# Mutations in a minibinder against a Caulobacterales Tat pathway signal protein

The target was a Tat pathway signal protein from Caulobacterales.

Target sequence: MTSRRSLLILAAALAAAPPLARAEEQKKKGGGLTYLQLQTLSATVLRGDGRRGVMTVEVGVDIPNNGLRARAQISQPRLRAAYVQALQTYASGLGPGAPPDADYISRMLQTETDHVLGGPGGKLLLGTILIN

Starting minibinder sequence: GSEYEQVPVKDLEEAAKRIKKSGFYEAFKEMLKEALKSPADAPILIILPVKPNGRFLYAEVSKEEVRELLEALLNA

Computed backbone of the complex, before any changes:
Amino acid sequence: MTSRRSLLILAAALAAAPPLARAEEQKKKGGGLTYLQLQTLSATVLRGDGRRGVMTVEVGVDIPNNGLRARAQISQPRLRAAYVQALQTYASGLGPGAPPDADYISRMLQTETDHVLGGPGGKLLLGTILIN
Amino acid sequence: GSEYEQVPVKDLEEAAKRIKKSGFYEAFKEMLKEALKSPADAPILIILPVKPNGRFLYAEVSKEEVRELLEALLNA
């Protein structure tokens, strides 16, 4: 197998629903096969000058179990709704210009993941947080 | 709360290359593109998902620095 760059995985990771595009080579073990990338989350925050800003958060979920992952794919709209609601509730409590608590956000979204999936088994992965 | 280590934008570029193999790299580039569309000229805060010393790396950057960062990532 060629040592191709993971460009295919990065491109596929931008899709909200995982495509079957890797199907013919997708019997191979790897983190990408158990990982679901979600569309980036957004929430309104107050900036230090009191104006409105936008907090943008990258998220994904790693789900090793095949059956649970299939259910999670079907439940992606529920996952997104729960994440957006939780993130906005958190962001609304931040003071003007306050830095977000990345570890708390990770725990909060993990709780939402477990709730939507009906138990443990999906590991929430938090990516970049950007505030403008 | 979380602990943060402020870094210059150059170190942010190097740290972003380490996530190049993950699903977050393309999303990061889209986040930068979207940030550039904002009319605000306030500093942009970026927190990367890396904790080399137990602290998240973050940078406070101008829109011009975001533009430069995005160009560097697109040409990499």

All structures and binding effects described here came from computational prediction, and none was measured.

## Round 1: I47Y

With I47Y, predicted target engagement was comparable to that of the starting design, which served as the first reference. Binder Ile47, in strand 2, lay against target Pro100 and Ile129 and shared a backbone hydrogen bond with Ile129. Tyrosine kept these interactions and also reached target Pro99 and Ile131. The pose shifted, bringing binder Tyr4 onto both prolines and lifting binder Pro49 off target Thr128. These changes may have offset one another, and the mutation was not kept.

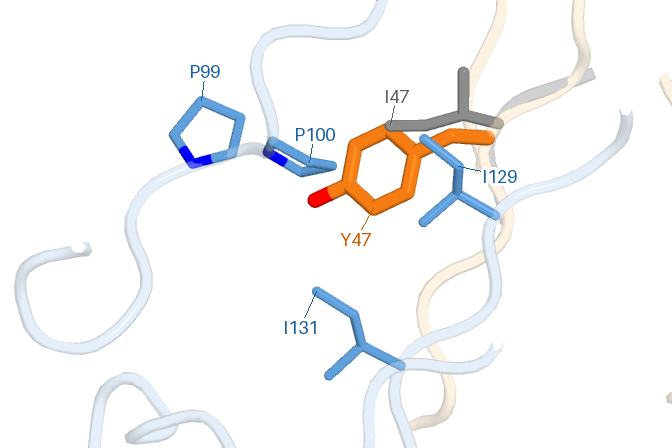
The I47Y site with target Pro99, Pro100, Ile129 and Ile131, showing the old side chain in gray, the new one in orange and target residues in blue. In every panel, a dashed line is a polar contact in that particular model; the description keeps to bonds found in a majority of the models.

## Round 2: G23Y

G23Y amounted to a neutral mutation for predicted binding. Binder Gly23, in a loop, only grazed target Gln37, whereas the tyrosine rested on target Tyr35 and Leu125, natural partners for an aromatic ring. In the shifted pose, however, binder Phe24 left target Gln37 and binder Leu48 loosened from target Thr128, possibly cancelling the benefit. The reference was unchanged.

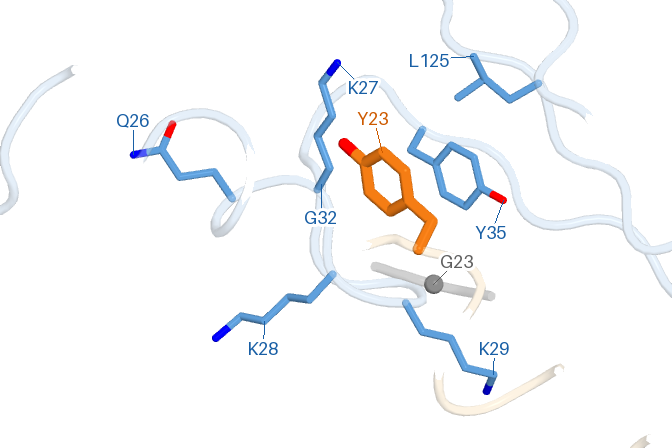
The G23Y site with nearby target residues, including Gly32, Tyr35 and Leu125.

## Round 3: G1N

Given G1N, the binder was expected to bind the target no differently. Its N-terminal glycine made marginal contact with target Asp101, and the asparagine formed a hydrogen bond to that residue through its backbone. Binder Ser2 already engaged Asp101, so another bond from a presumably mobile chain end may have added little. G1N was not carried forward.

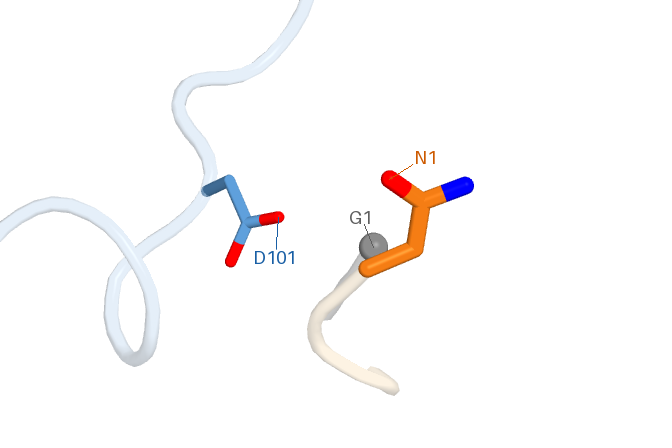
The G1N site beside target Asp101.

## Round 4: A40Y

A40Y left modelled binding about the same. Binder Ala40, in a loop, brushed target Arg47, and the tyrosine instead lay against target Arg51. Aromatic rings often pair well with arginine, but this contact brought no net advantage, perhaps because binder Phe24 also lost its packing against target Gln37. The starting design remained the reference.

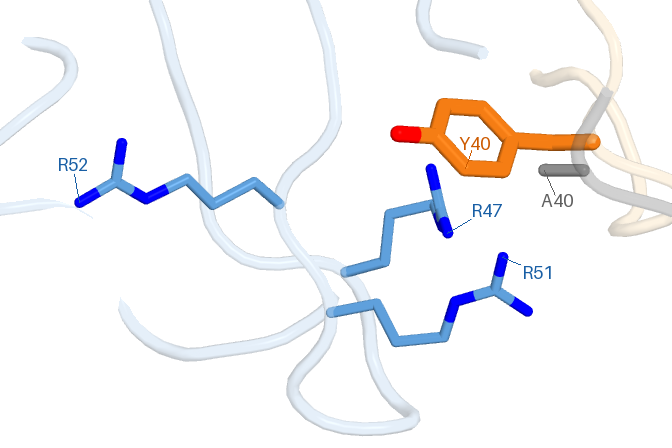
The A40Y site with target Arg47, Arg51 and Arg52.

## Round 5: F24N and M31S

The predicted effect of F24N with M31S was a large reduction in target engagement. Both positions lay in binder helix 2. Phe24 had covered target Gln37, Glu58, Val59 and Leu125 through Gly127, while Met31 had rested on target Thr56, Glu58, Thr128 and Leu130.

After a shift in pose, binder Asn24 hydrogen-bonded to target Tyr35 and packed only against Gly127, and binder Ser31 hydrogen-bonded to target Glu58. These small polar side chains probably could not replace the lost nonpolar packing, although the damage could not be apportioned between them. Both were discarded.

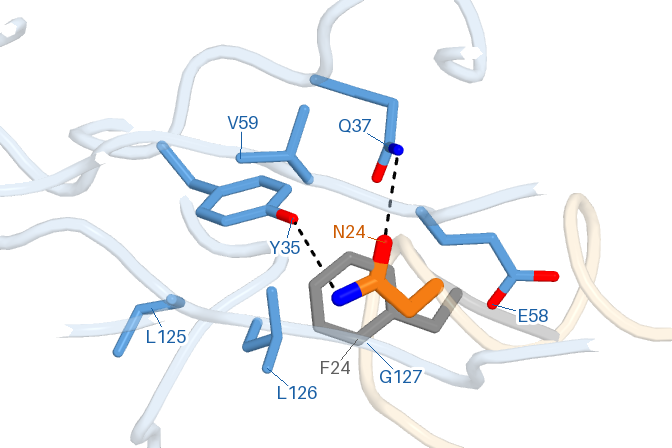
The F24N site with target Tyr35, Gln37, Glu58, Val59 and Leu125 through Gly127.

## Round 6: S22A

S22A represented an upgrade to predicted binding and became the new reference. Neither serine nor alanine at this binder loop position made a persistent target contact in this comparison. The pose shifted, with binder Phe28 losing its backbone hydrogen bond to target Glu58, binder Met31 leaving that same residue, and binder Leu48 easing away from target Thr128. The contacts did not explain the gain; removing the hydroxyl may have altered the loop's preferred shape.

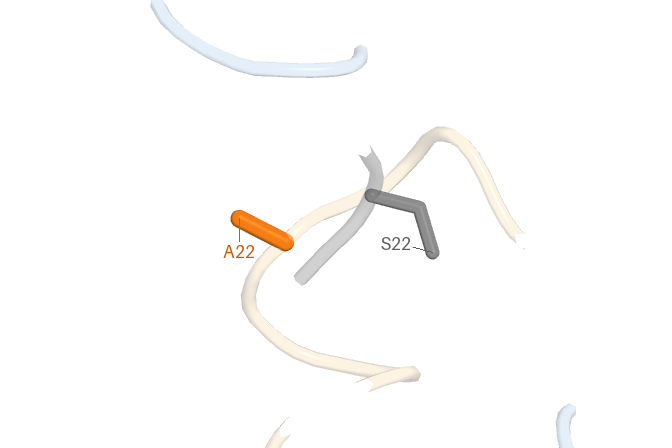
The S22A site, with the old binder laid onto the new pose and no target residue near enough to draw.

## Round 7: I47Y and F56T

Given I47Y and F56T, the binder was predicted to bind about as well as the new reference. Binder Tyr47 preserved the isoleucine's contacts and added target Pro99. In strand 3, binder Phe56 had lain against target Ala102 and Asp103, but the shorter threonine made no lasting contact. A gain may have balanced a loss, or both changes may have mattered little. Neither was retained.

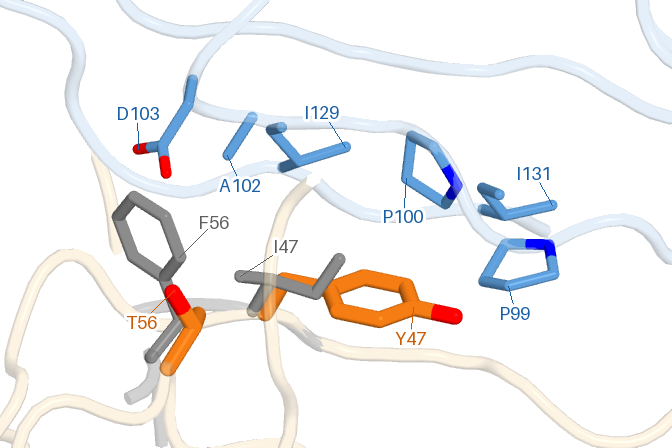
The I47Y and F56T sites with target Pro99, Pro100, Ala102, Asp103, Ile129 and Ile131.

## Round 8: L48I

L48I made predicted binding weaker. Both side chains at this position in binder strand 2 only skimmed target Thr128, and binder Met31 regained its contact with target Glu58, so the interface offered no clear explanation. Isoleucine branches closer to the backbone than leucine and might have fitted the binder's own fold less well. Leu48 was kept.

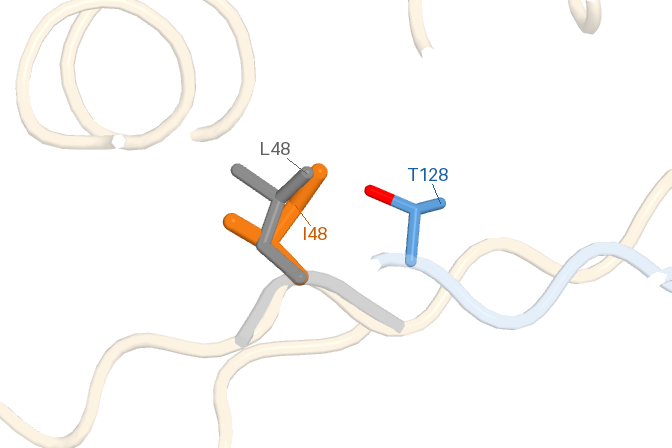
The L48I site beside target Thr128.

## Round 9: I46H

With I46H, computed target engagement fell far below that of the reference. Binder Ile46, in strand 2, had packed against target Leu130, whereas histidine made only glancing contact with target Thr128 and Ile129. As the pose shifted, binder Ala35 and Ile44 also left Leu130, and binder Pro49 left target Thr128. New contacts from binder Met31 to target Thr40 and Glu58 did not compensate. The polar ring probably disrupted the hydrophobic cluster around target Leu130, and the mutation was rejected.

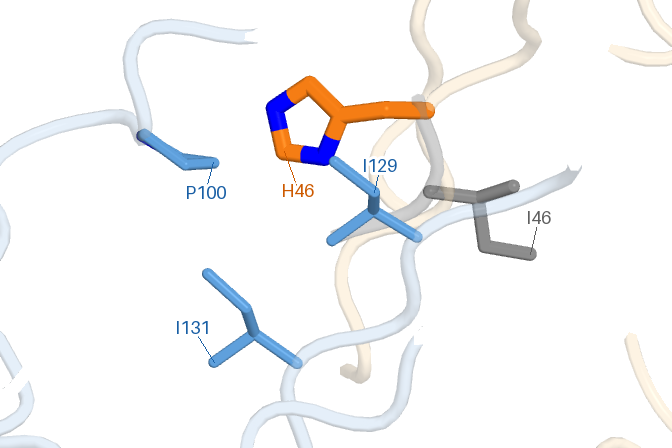
The I46H site with target Pro100, Ile129 and Ile131, the old binder laid onto the new pose.

## Round 10: P49Q

P49Q was a downgrade to predicted binding. Binder Pro49, in the loop after strand 2, had sat against target Gly127 and Thr128, while glutamine scarcely reached target Leu126. Binder Tyr4 gained packing against target Ala102, but binder Ile47 lost its packing against target Ile129. Target Asp103 also lost its salt bridge with binder Lys51 and its contact with binder Phe56. Proline's rigid ring may have held this segment in place, and it stayed in the reference.

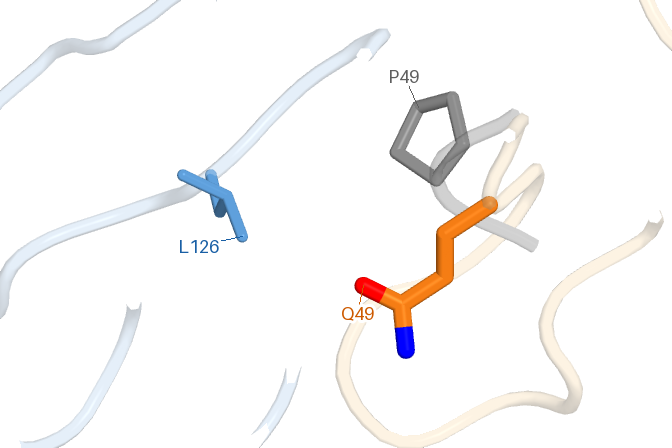
The P49Q site with target Leu126, the old binder laid onto the new pose.

## Round 11: K29V and L45R

Given K29V and L45R, the binder was predicted to bind the target better, and both joined S22A in the reference. Position 29, in binder helix 2, had no consistent target contact before or after. In strand 2, binder Arg45 kept the leucine's packing and backbone pairing with target Ile131 and added a hydrogen bond to the backbone of target Gly97. Arginine plausibly suited this site because its aliphatic stem can pack while its tip donates hydrogen bonds.

Elsewhere, binder Lys21 gained a salt bridge with target Glu58, along with a hydrogen bond and packing against target Tyr35. Binder Phe24 drew back from target Glu58, Val59 and Leu125. Neither mutation was tested alone, so the improvement could be assigned only to the pair.

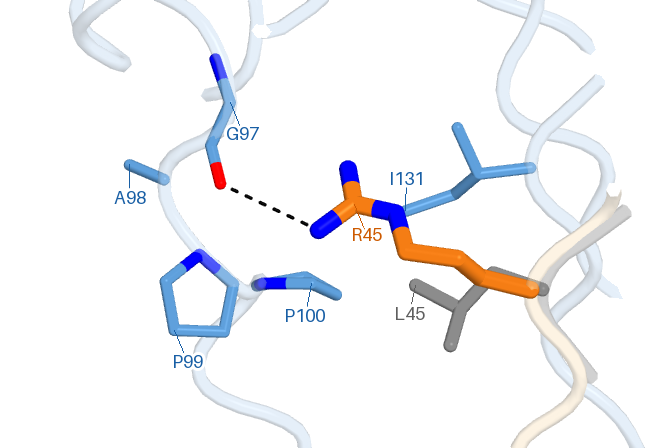
The L45R site with target Gly97 through Pro100 and Ile131.

## Round 12: I47Y

On the updated reference, I47Y made predicted binding much weaker. Locally it behaved as in round 1, keeping the backbone bond to target Ile129 and extending its packing to target Pro99 and Ile131. Binder Tyr4, Phe24 and Met31 gained contacts with target Pro99, Gly127 and Glu58, respectively, but binder Lys21 lost its interactions with target Tyr35 and Glu58. Earlier references had lacked those interactions, which may partly explain why they tolerated tyrosine. Ile47 was retained.

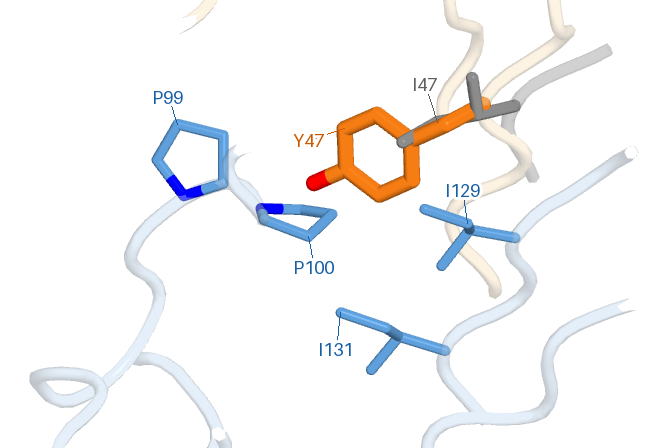
The I47Y site among target Pro99, Pro100, Ile129 and Ile131.

## Round 13: P49T

The effect of P49T was to reduce predicted target engagement. Binder Pro49 now packed only against target Gly127. Threonine touched target Leu126, Gly127 and Ile129, hydrogen-bonded to the backbones of the first two, and paired its own backbone with Gly127. Binder Lys21 lost its packing against target Tyr35. The richer local contacts did not account for the decline; as with glutamine, losing proline's backbone constraint may have been costly. P49T was dropped.

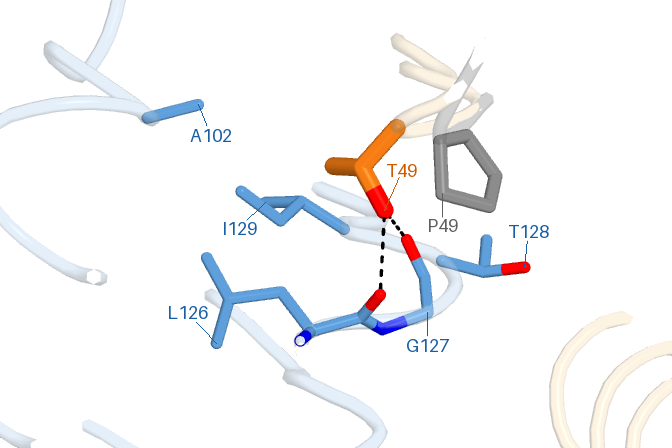
The P49T site with target Ala102 and Leu126 through Ile129.

## Round 14: A40N and F56L

A40N with F56L could be regarded as neutral for modelled binding. Binder Asn40 turned a faint contact with target Arg47 into a hydrogen bond. Binder Leu56 only brushed target Ala102 and Asp103, where phenylalanine had packed, and binder Ser2 lost a hydrogen bond to Asp103. Together with round 7, this suggested that the ring at position 56 was dispensable, although both tests included a second mutation. The reference stood.

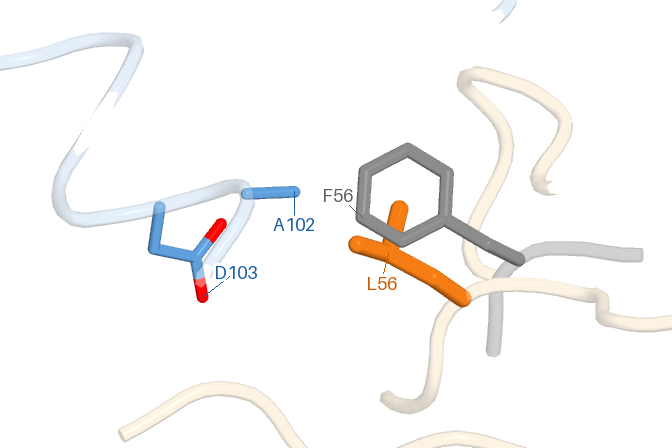
The F56L site with target Ala102 and Asp103.

## Round 15: F24R

Given F24R, the binder was expected to bind the target less well. In this reference, binder Phe24 made only light contact with target Glu58 and Thr128. Arginine formed a salt bridge with Glu58, packed against it and target Leu125, and hydrogen-bonded to target Tyr35 and the backbones of Leu125 and Leu126. Binder Lys21 meanwhile lost its hold on Tyr35 and Glu58. The arginine thus appeared to displace another positive residue from the same partners, and it was not adopted.

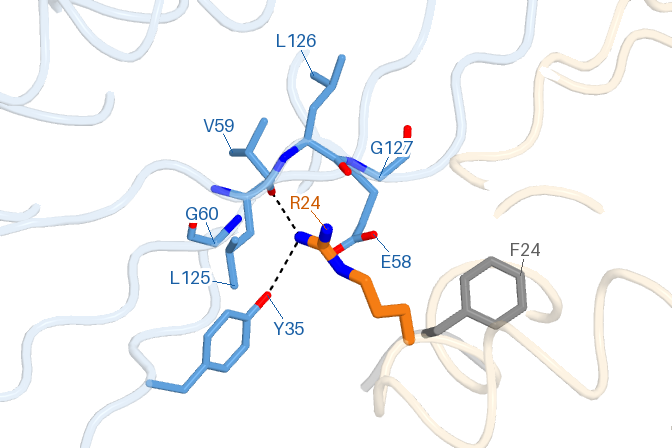
The F24R site with target Tyr35, Glu58 through Gly60 and Leu125 through Gly127.

## Round 16: I47Y and P49T

Together, I47Y and P49T made computed binding weaker. Binder Tyr47 again added target Pro99 and Ile131, and binder Thr49 hydrogen-bonded to the backbones of target Leu126 and Gly127. In the shifted pose, binder Tyr4 reached target Pro99, but binder Gly23 lost its backbone hydrogen bond to target Gln37 and binder Arg45 stopped packing against Ile131. The decline was milder than for I47Y alone on this reference, suggesting that the penalties were not additive. The pair was set aside.

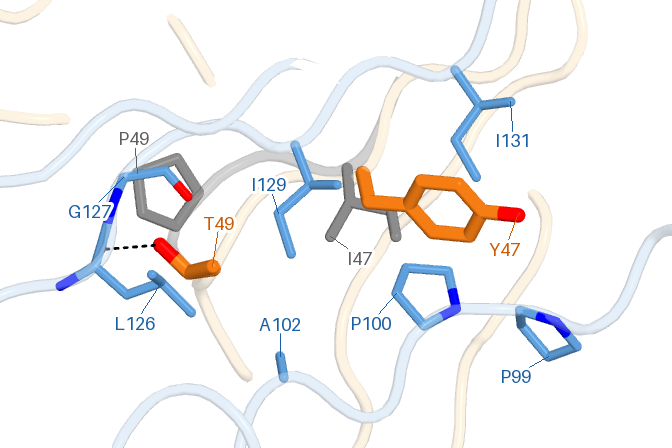
The I47Y and P49T sites with target Pro99, Pro100, Ala102, Leu126, Gly127, Ile129 and Ile131.

## Round 17: F24R and I46L

With F24R and I46L, predicted target engagement was comparable to that of the reference. Binder Arg24 again took over target Tyr35 and Glu58 from binder Lys21. Binder Leu46 preserved the packing against target Leu130 that histidine had lost, and binder Pro49 regained target Thr128. Since F24R alone had been unfavorable, I46L appeared to offset its cost, perhaps through a better hydrophobic fit. I46L was not tested by itself, and the reference was unchanged.

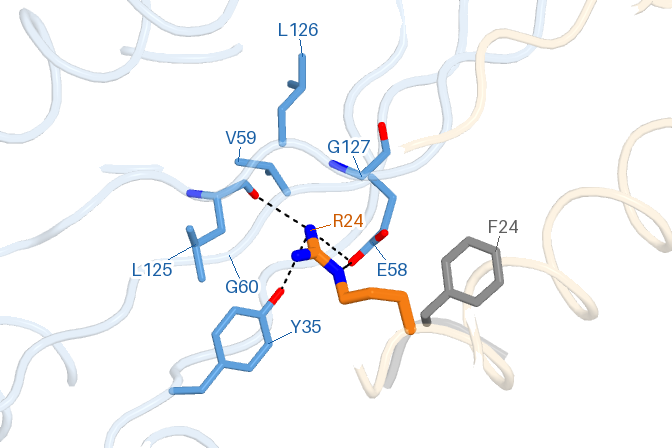
The F24R site in the double mutant, with target residues including Tyr35, Glu58 and Leu125.

## Final design: S22A, K29V and L45R

The best design was the reference established in round 11, which was predicted to bind far better than the starting minibinder.

Final sequence: GSEYEQVPVKDLEEAAKRIKKAGFYEAFVEMLKEALKSPADAPIRIILPVKPNGRFLYAEVSKEEVRELLEALLNA

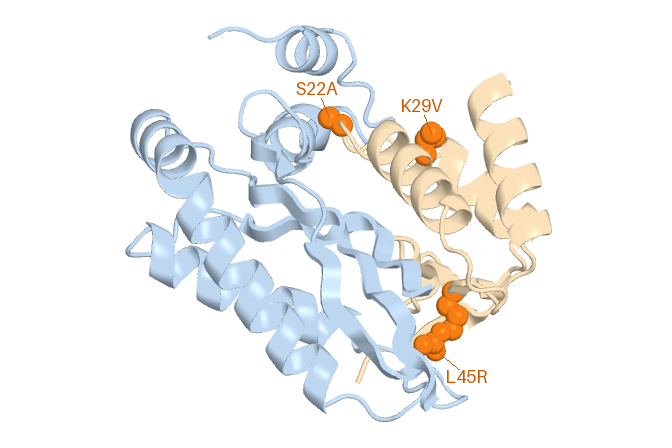
The whole final complex, with the target in pale blue, the binder in pale orange and side chains that differ from the start as orange spheres.

## What the predictions favored

The predictions favored a binder strand paired with the target backbone, joining binder positions 45 and 47 to target Ile131 and Ile129. Arginine at 45 also reached target Gly97, though its benefit was seen only alongside K29V. Isoleucine was the safer choice at 47, where tyrosine ranged from neutral to very costly depending on the background. Binder position 46 suited an aliphatic side chain, joining binder Met31, Ala35 and Ile44 around target Leu130. Leucine was preferred at 48, proline at 49 and alanine at 22, possibly for conformational reasons.

Target Tyr35 and Glu58 accommodated a positive partner, binder Lys21 in the best design. Binder Ser2 and Tyr4 supplied hydrogen bonds along target Pro100 through Asp103, and binder Lys51 formed a salt bridge with Asp103. Variants at binder positions 1, 23, 40 and 56 changed little.

The predictions disfavored histidine at binder position 46, small polar residues at 24 and 31 together, glutamine or threonine at 49, and, without I46L, an arginine at 24 competing with Lys21. Extra contacts at a mutated site often failed to improve predicted binding when existing contacts were lost elsewhere.